# Fitting a nanobody to an ABM domain

A surface that mixes hydrophobic side chains with charges of both signs is awkward to bind: the binder must cover the greasy parts without burying a charge that has no partner. This site, formed by helices, loops and a strand of an ABM domain-containing protein from Sphingomonadales, poses that problem. All structures and effects on binding here come from computation, with nothing measured at the bench.

Target sequence: MQNLVFVRFFPKEGAFDRVKAILETMVENTRTEPGCLVYDLYEVKDPEGNGGVLGLVEQYRDDAALLAHREYQYYKDYRATIMDYLRAPIEVNLLNPIDVR

Starting nanobody: EVQLVESGGGLVQAGGSLRLSCAASGFTVSDYPMYWYRQAPGKEREWVAAINEDGKPSYADSVKGRFTISRDNSKNTVYLQMNSLKPEDTAVYYCNVQIWGLSAVELRYWGQGTQVTVSS

Co-folded model of the target and the binder:
Amino acid sequence: MQNLVFVRFFPKEGAFDRVKAILETMVENTRTEPGCLVYDLYEVKDPEGNGGVLGLVEQYRDDAALLAHREYQYYKDYRATIMDYLRAPIEVNLLNPIDVR
Amino acid sequence: EVQLVESGGGLVQAGGSLRLSCAASGFTVSDYPMYWYRQAPGKEREWVAAINEDGKPSYADSVKGRFTISRDNSKNTVYLQMNSLKPEDTAVYYCNVQIWGLSAVELRYWGQGTQVTVSS
């Protein structure tokens, strides 16, 4: 099983919907990629149930597919645009499987 | 081996200016987003500024208009120009990069930090 990528976005006050819209466009585009297995958008809630953070769960067939994903123009456009609406850097974590189905 | 070395911190009066440097080795600064963070005593580390691969800057609201991040690719160095300094800017400032290669592994690297103290 290839590694799962978990990504978090921290929108500025008042920017949640704008960040969501940018990421919804990325979902549509990325799911067309032949090497993309998973590209799913979530709101991330804290233990008290409060939201305001957006999350992506991503999985690619192999390393080449992940590198290809980063070469598409829409990927470059999203990276150039989205930081204007964030209060913190994009958090990217690579998840190694230990016990997954 | 990735290394980040911050310099340029010091004591300055409110309203003054400082320029921080982050000298990088083991990677090319224009290949990855580069970040400045800061941490005041008793507080969590907070993001200050970023510069993307294509040179586009972004800032935390608290420093926007006063701080400028820039990059000199020939020296493999990132800068933080801090103007109109306030006592609230007192912190240790850290340079940060997340590096990924062809293996798609992302690793986070931090410098040792440089102290900035703004007196009233």

Numbering is sequential along each chain, with no antibody scheme applied. In the starting model, the binder's CDR2 lies against target R79, A80, M83 and D84, its framework W47 covers target R87 to P89, and its CDR3 reaches target L67, R70, V92 and L94. All mutations are in the binder, and each variant is compared with its parent, the best design so far.

## 1. L102W

Binder L102, in CDR3, rests against target L67. With tryptophan here, predicted affinity is essentially unchanged, and the parent stays. The variant cannot be placed reliably on the target, so what the larger ring touches is unknown.

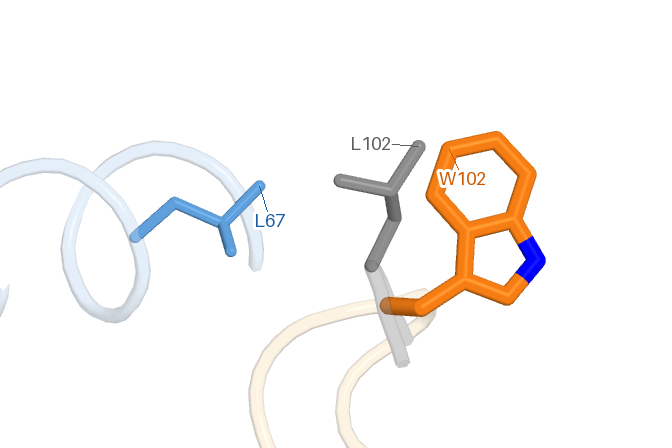
L102W near target L67, with the old side chain gray, the new one orange and target residues blue. Throughout, dashed lines are the polar contacts of just the one model drawn; the text goes by what most predictions agree on, which may be fewer bonds.

## 2. A50D

In CDR2, A50 just grazes target M83. Predicted affinity decreases with aspartate, so alanine is kept. The modelled pose is uncertain, but a carboxylate beside methionine would plausibly lose water without gaining a partner.

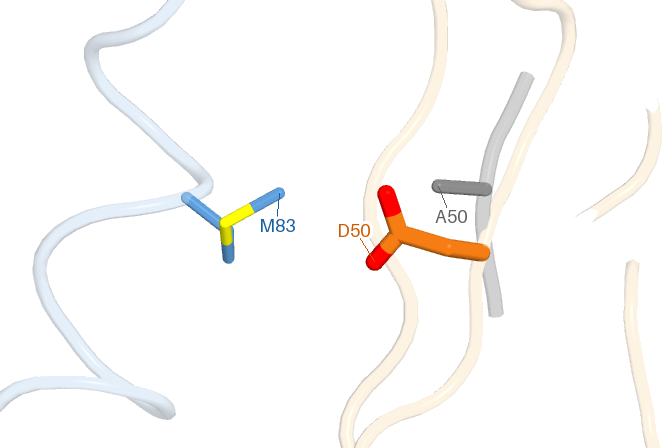
A50D beside target M83.

## 3. P33D+N52L

Binder P33, in CDR1, brushes target R79, while N52 in CDR2 hydrogen-bonds to that arginine's backbone. Predicted affinity increases, and this variant becomes the parent. D33 makes a salt bridge with target R79, and L52 lies against the same residue. Pairing the arginine's charge while covering its nonpolar surface is a likely benefit, though neither mutation is tested alone.

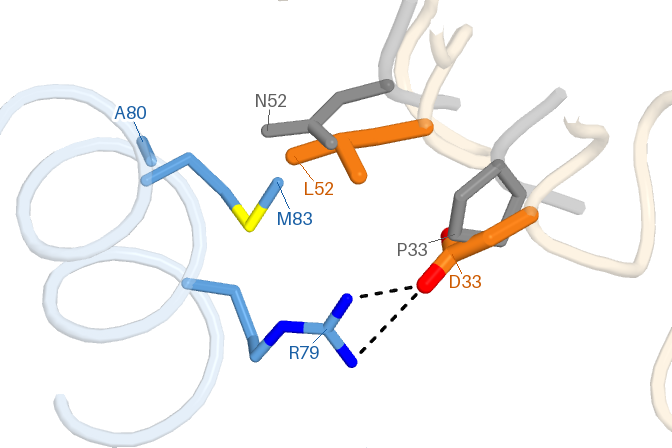
P33D+N52L with target R79, A80 and M83.

## 4. Q98E

Q98, in CDR3, hydrogen-bonds to the backbone of target V92. Glutamate increases predicted affinity and is carried forward. E98 only skims V92, binder R108 gains a hydrogen bond to the backbone of target I90, and binder W47 loses contact with target M83. The benefit may be indirect, since these contacts do not clearly explain it.

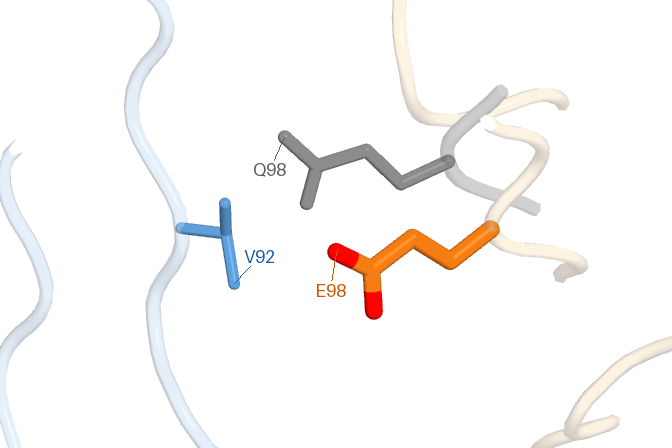
Q98E beside target V92.

## 5. D33P+R108W

Binder D33 holds the salt bridge to target R79, and R108 bonds to the backbone of target I90. Replacing both decreases predicted affinity sharply, and the parent stands. P33 hardly reaches R79, while W108 finds a backbone hydrogen bond at target V92. The lost salt bridge is the natural suspect, but removing the binder's arginine may also cost something.

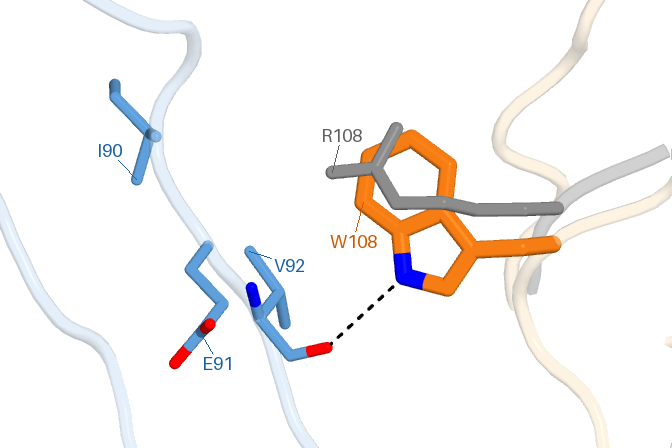
R108W with target I90, E91 and V92.

## 6. L102R

In the current parent, L102 has no consistent partner on the target. Predicted affinity decreases with arginine, which is dropped. R102 makes only glancing contact with target D63 and no salt bridge, so the new charge probably goes uncompensated.

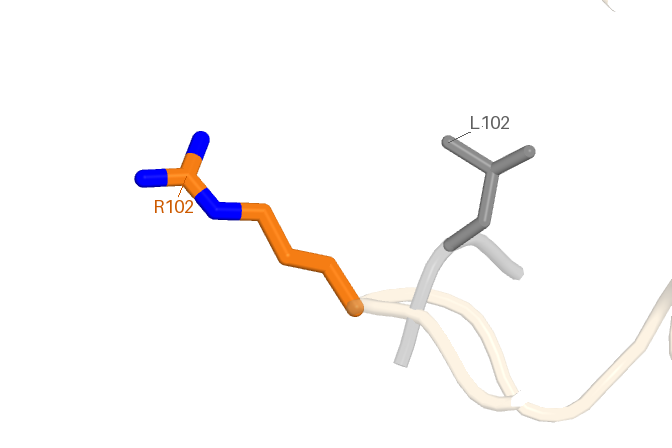
L102R, with the old binder superimposed on the new pose and no target residue near enough to draw.

## 7. L52I

Binder L52 now sits against target M83. Moving its branch point closer to the backbone increases predicted affinity, and I52 enters the parent. It touches target R79, A80 and M83 only lightly, and the new contacts appear in CDR3: W100 meets target V5, while L102 meets target Y60 and forms a backbone hydrogen bond with target N3. The gain may therefore reflect how the whole binder settles.

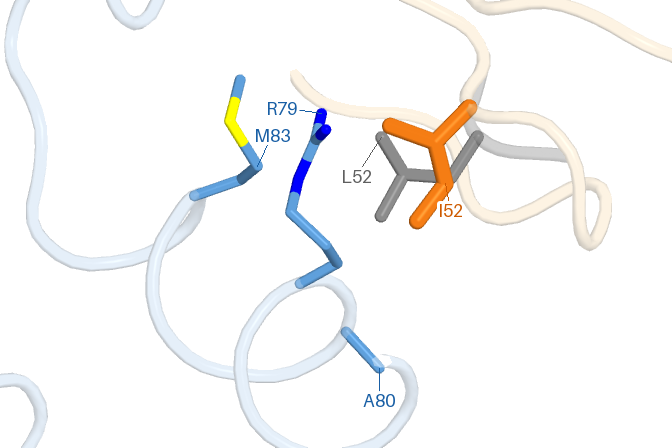
L52I among target R79, A80 and M83.

## 8. D54S+G101T

D54, in CDR2, grazes target A80, and G101, in CDR3, lightly touches target D63, L66 and L94. Together the mutations increase predicted affinity, and both are kept. S54 has no stable contact, T101 rests on target D63, and binder K56 gains a hydrogen bond to the backbone of target A80. Threonine may steady the loop, or removing an acid near target D84 may ease repulsion; this variant cannot separate the two.

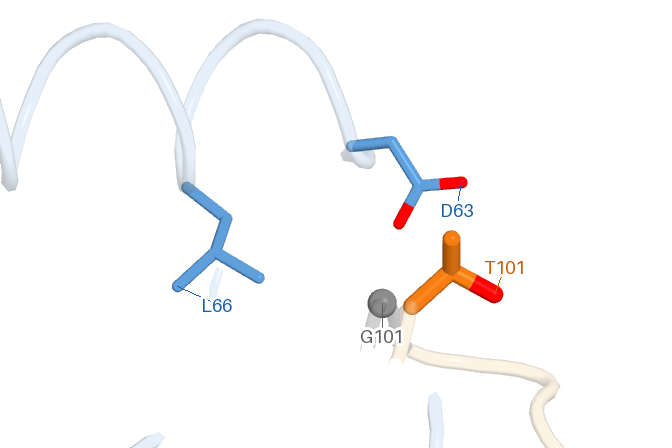
G101T with target D63 and L66.

## 9. D33P+I52L+L102G+R108Y

Binder D33 and I52 both engage target R79, and R108 skims target I90. L102 nestles among target Y60, D62, D63 and L66, with backbone hydrogen bonds to target N3 and D63. The result is a large decrease in predicted affinity, and the set is discarded.

P33 loses the salt bridge, L52 moves onto target A80, G102 only brushes target D63 and L67, and Y108 grazes target V92. Binder W100 trades target V5 and L94 for R70, and T101 leaves target D63. Both the charge pair and the CDR3 packing suffer, so the cost is probably shared.

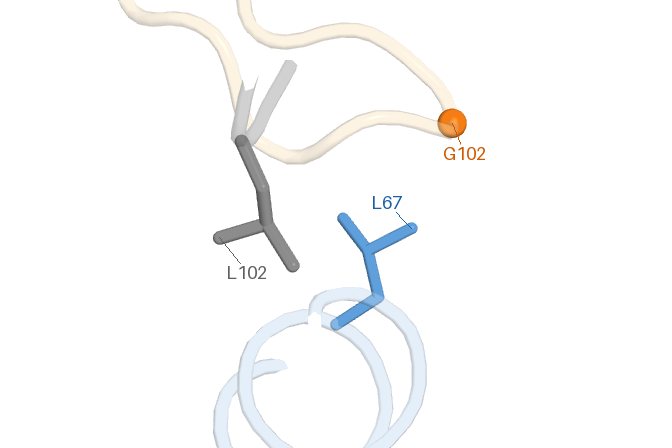
L102G near target L67, with the old binder superimposed on the new pose.

## 10. K56V+S58M+T101G+L102H

Binder K56 bonds to the backbone of target A80 and pairs with target D84, while S58 lies on target M83. T101 and L102 hold the region around target D63. Predicted affinity decreases steeply, leaving the parent in place.

The binder shifts: V56 and H102 have no lasting contacts, G101 skims target L67, and M58 remains on M83. Binder D61 loses its salt bridge to target K12, and W100 again exchanges target V5 and L94 for R70. Removing anchors from two loops at once likely unseats the binder.

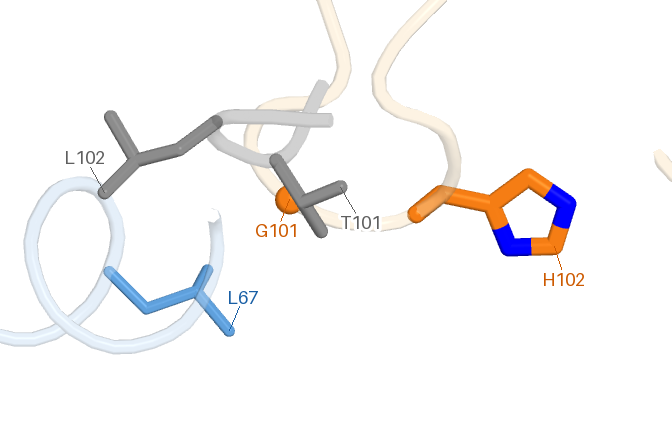
T101G+L102H near target L67, with the old binder overlaid on the new pose.

## 11. A50V

Binder A50 has no persistent target contact in this parent. Predicted affinity holds level with valine, and the parent is retained. V50 just reaches target M83, and binder S58 gains a hydrogen bond to that residue's backbone. The position seems to tolerate a small hydrophobic group better than the earlier acid.

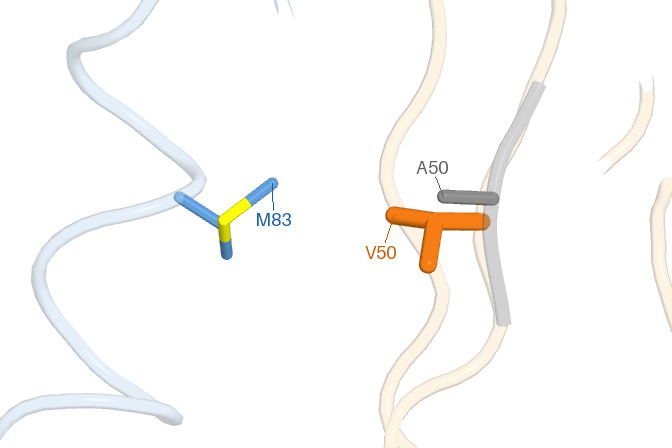
A50V beside target M83.

## 12. Y32H+A50V+I52L+E106V

Of these binder residues, only I52 has a steady partner, target R79. Predicted affinity increases, and all four mutations pass into the parent. H32 makes no stable contact, V50 grazes target M83, L52 spans target R79 and M83, and V106 lies against target L94.

Elsewhere, binder S58 gains a hydrogen bond to target D84, and D61 closes against target K12. W100 swaps target V5 for R70, T101 loses its hold on target D63, and L102 its bond to target N3. Replacing an acid with valine beside a leucine is an attractive explanation, but it is not isolated.

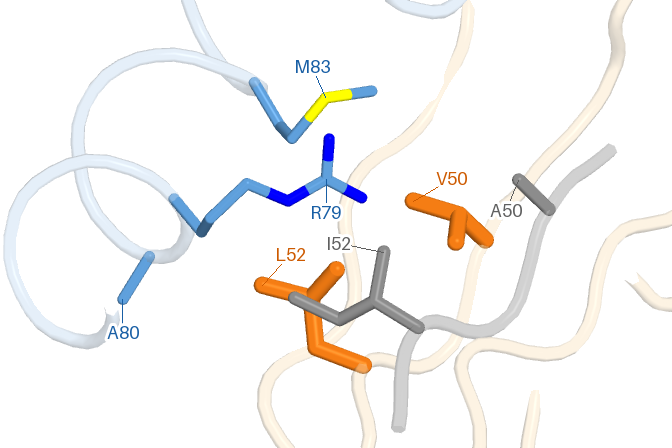
A50V+I52L with target R79, A80 and M83.

## 13. S58N

Binder S58 contacts target M83 and hydrogen-bonds to target D84. Asparagine decreases predicted affinity and is not kept. N58 preserves both interactions, but binder L52 comes away from target R79, suggesting that the extra bulk disturbs neighbouring packing.

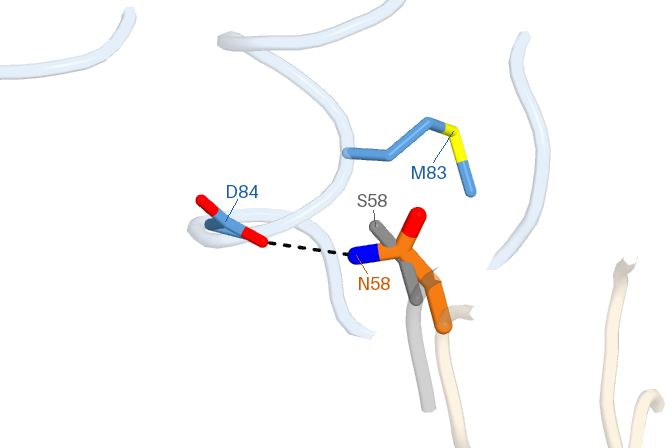
S58N with target M83 and D84.

## 14. L52D

Binder L52 covers target R79 and M83. Predicted affinity decreases on changing it to aspartate, so leucine stays. D52 only brushes target A80 and forms no salt bridge with R79, although binder V50 settles against M83. As both leucine and isoleucine have served here, nonpolar surface seems more useful than another acid.

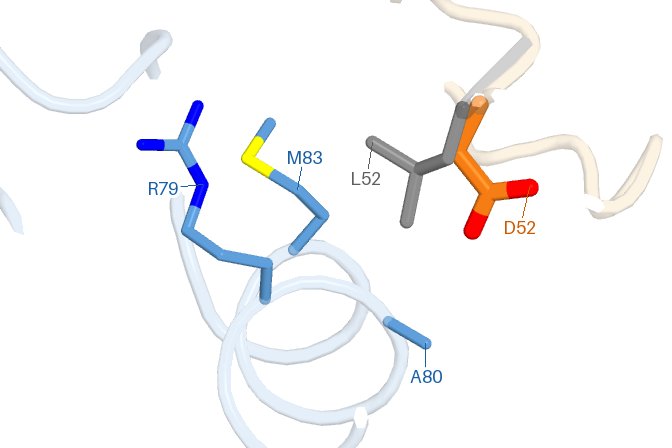
L52D among target R79, A80 and M83.

## 15. L102W+A104L

Binder L102 now only skims target D63 and L67, while A104 fits against target D63, L66 and L67. Enlarging both decreases predicted affinity greatly, and neither is retained. W102 lies on target A64 and L67, and L104 on target N3, D63 and L66, so new contacts are no guarantee of a gain. L102W alone is neutral in variant 1, which points toward crowding at 104, though that comparison involves a different parent and an uncertain pose.

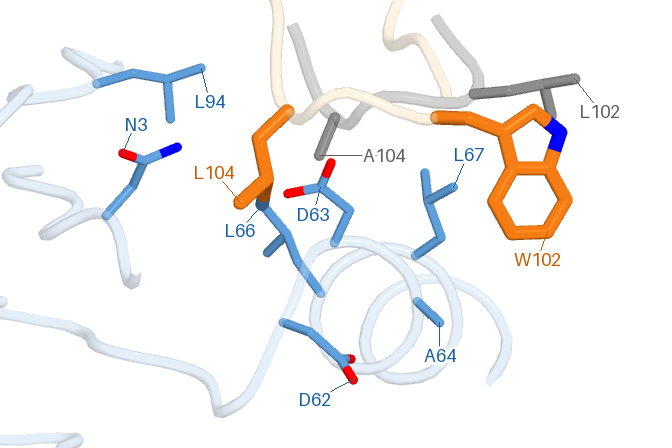
L102W+A104L with target N3, D63, A64, L66 and L67 among the surrounding residues.

## 16. S58Y+W100I

Binder S58 engages target M83 and D84, and W100 spans target L66, R70, V92 and L94. Predicted affinity shows a large decrease, and the parent is unchanged. Of those partners, I100 keeps only R70. Y58 lies over M83 and D84 and bonds to the backbone of target A80, while binder L52 leaves target R79. Isoleucine is probably too small to bridge helix and strand, though bulk at 58 may contribute.

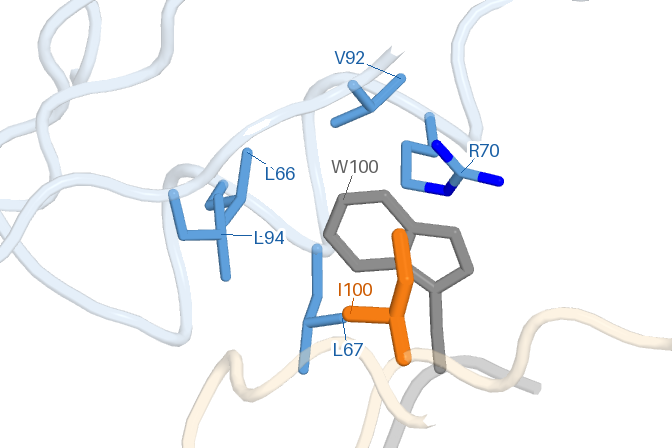
W100I with target L66, L67, R70, V92 and L94.

## 17. S58A+V105I

Binder S58 rests on target M83 and bonds to target D84, while V105 grazes target L94. There is no clear change in predicted affinity, so the parent remains. A58 keeps the M83 contact without the hydrogen bond, and I105 still barely reaches L94. Unless the mutations offset each other, small size at 58 appears to matter more than the hydroxyl.

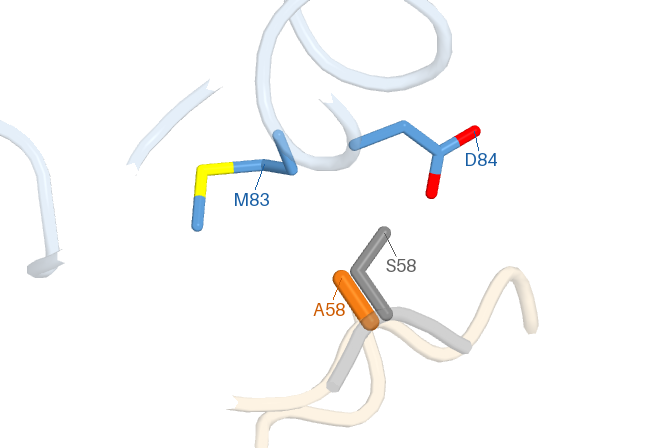
S58A with target M83 and D84.

## 18. D33E+Y59G

Binder D33 pairs with target R79, and Y59 lightly touches target K12. This combination decreases predicted affinity and is set aside. E33 keeps the salt bridge and G59 still skims K12. Binder S58 gains a bond to the backbone of target M83, but L52 loses R79. The longer acid may displace the arginine, or glycine may loosen CDR2.

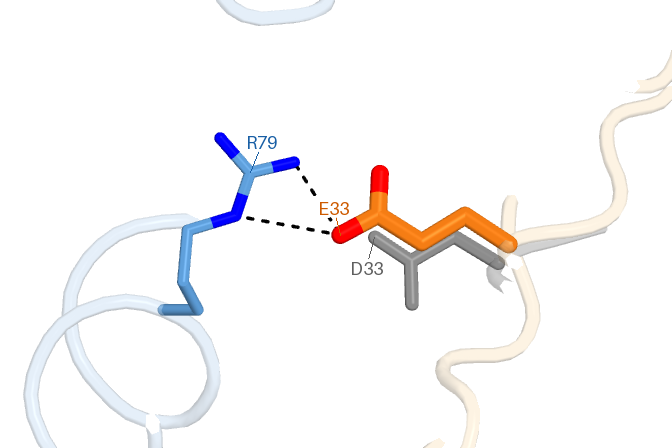
D33E beside target R79.

## The resulting design and what the target favors

The best design is variant 12, which carries Y32H+P33D+A50V+N52L+D54S+Q98E+G101T+E106V relative to the start. Its predicted affinity is far higher than the starting nanobody's, and its interface is modelled with confidence.

Final sequence: EVQLVESGGGLVQAGGSLRLSCAASGFTVSDHDMYWYRQAPGKEREWVAVILESGKPSYADSVKGRFTISRDNSKNTVYLQMNSLKPEDTAVYYCNVEIWTLSAVVLRYWGQGTQVTVSS

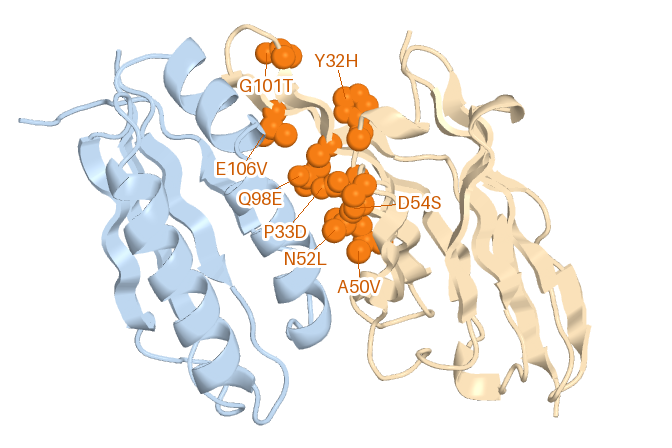
The final complex, with the target pale blue, the binder pale orange and side chains that differ from the start as orange spheres.

Around target R79 to D84, the predictions favor paired charges flanking a hydrophobic contact. On the binder, that means aspartate at 33 for target R79, lysine at 56 for target D84 and the A80 backbone, an aliphatic residue at 52, and a small one at 58 against target M83. Binder Y35 and W47 cover target P89, and D61 pairs with target K12, though no variant tests those positions.

In CDR3, the predictions favor tryptophan at 100 across target L66, R70, V92 and L94, a small residue at 104 against the helix, and valine at 106 beside target L94, with R108 bonding to the strand's backbone. These preferences are inferred from combined mutations, whereas glutamate at 98 is favored on its own, for unclear reasons.

The predictions argue against acids at binder positions 50 and 52, arginine at 102 and, less directly, extra bulk at 58 or 104 or a smaller side chain at 100. They favor a binder that keeps its salt bridges and meets the target's methionine and leucines with well-fitted nonpolar side chains.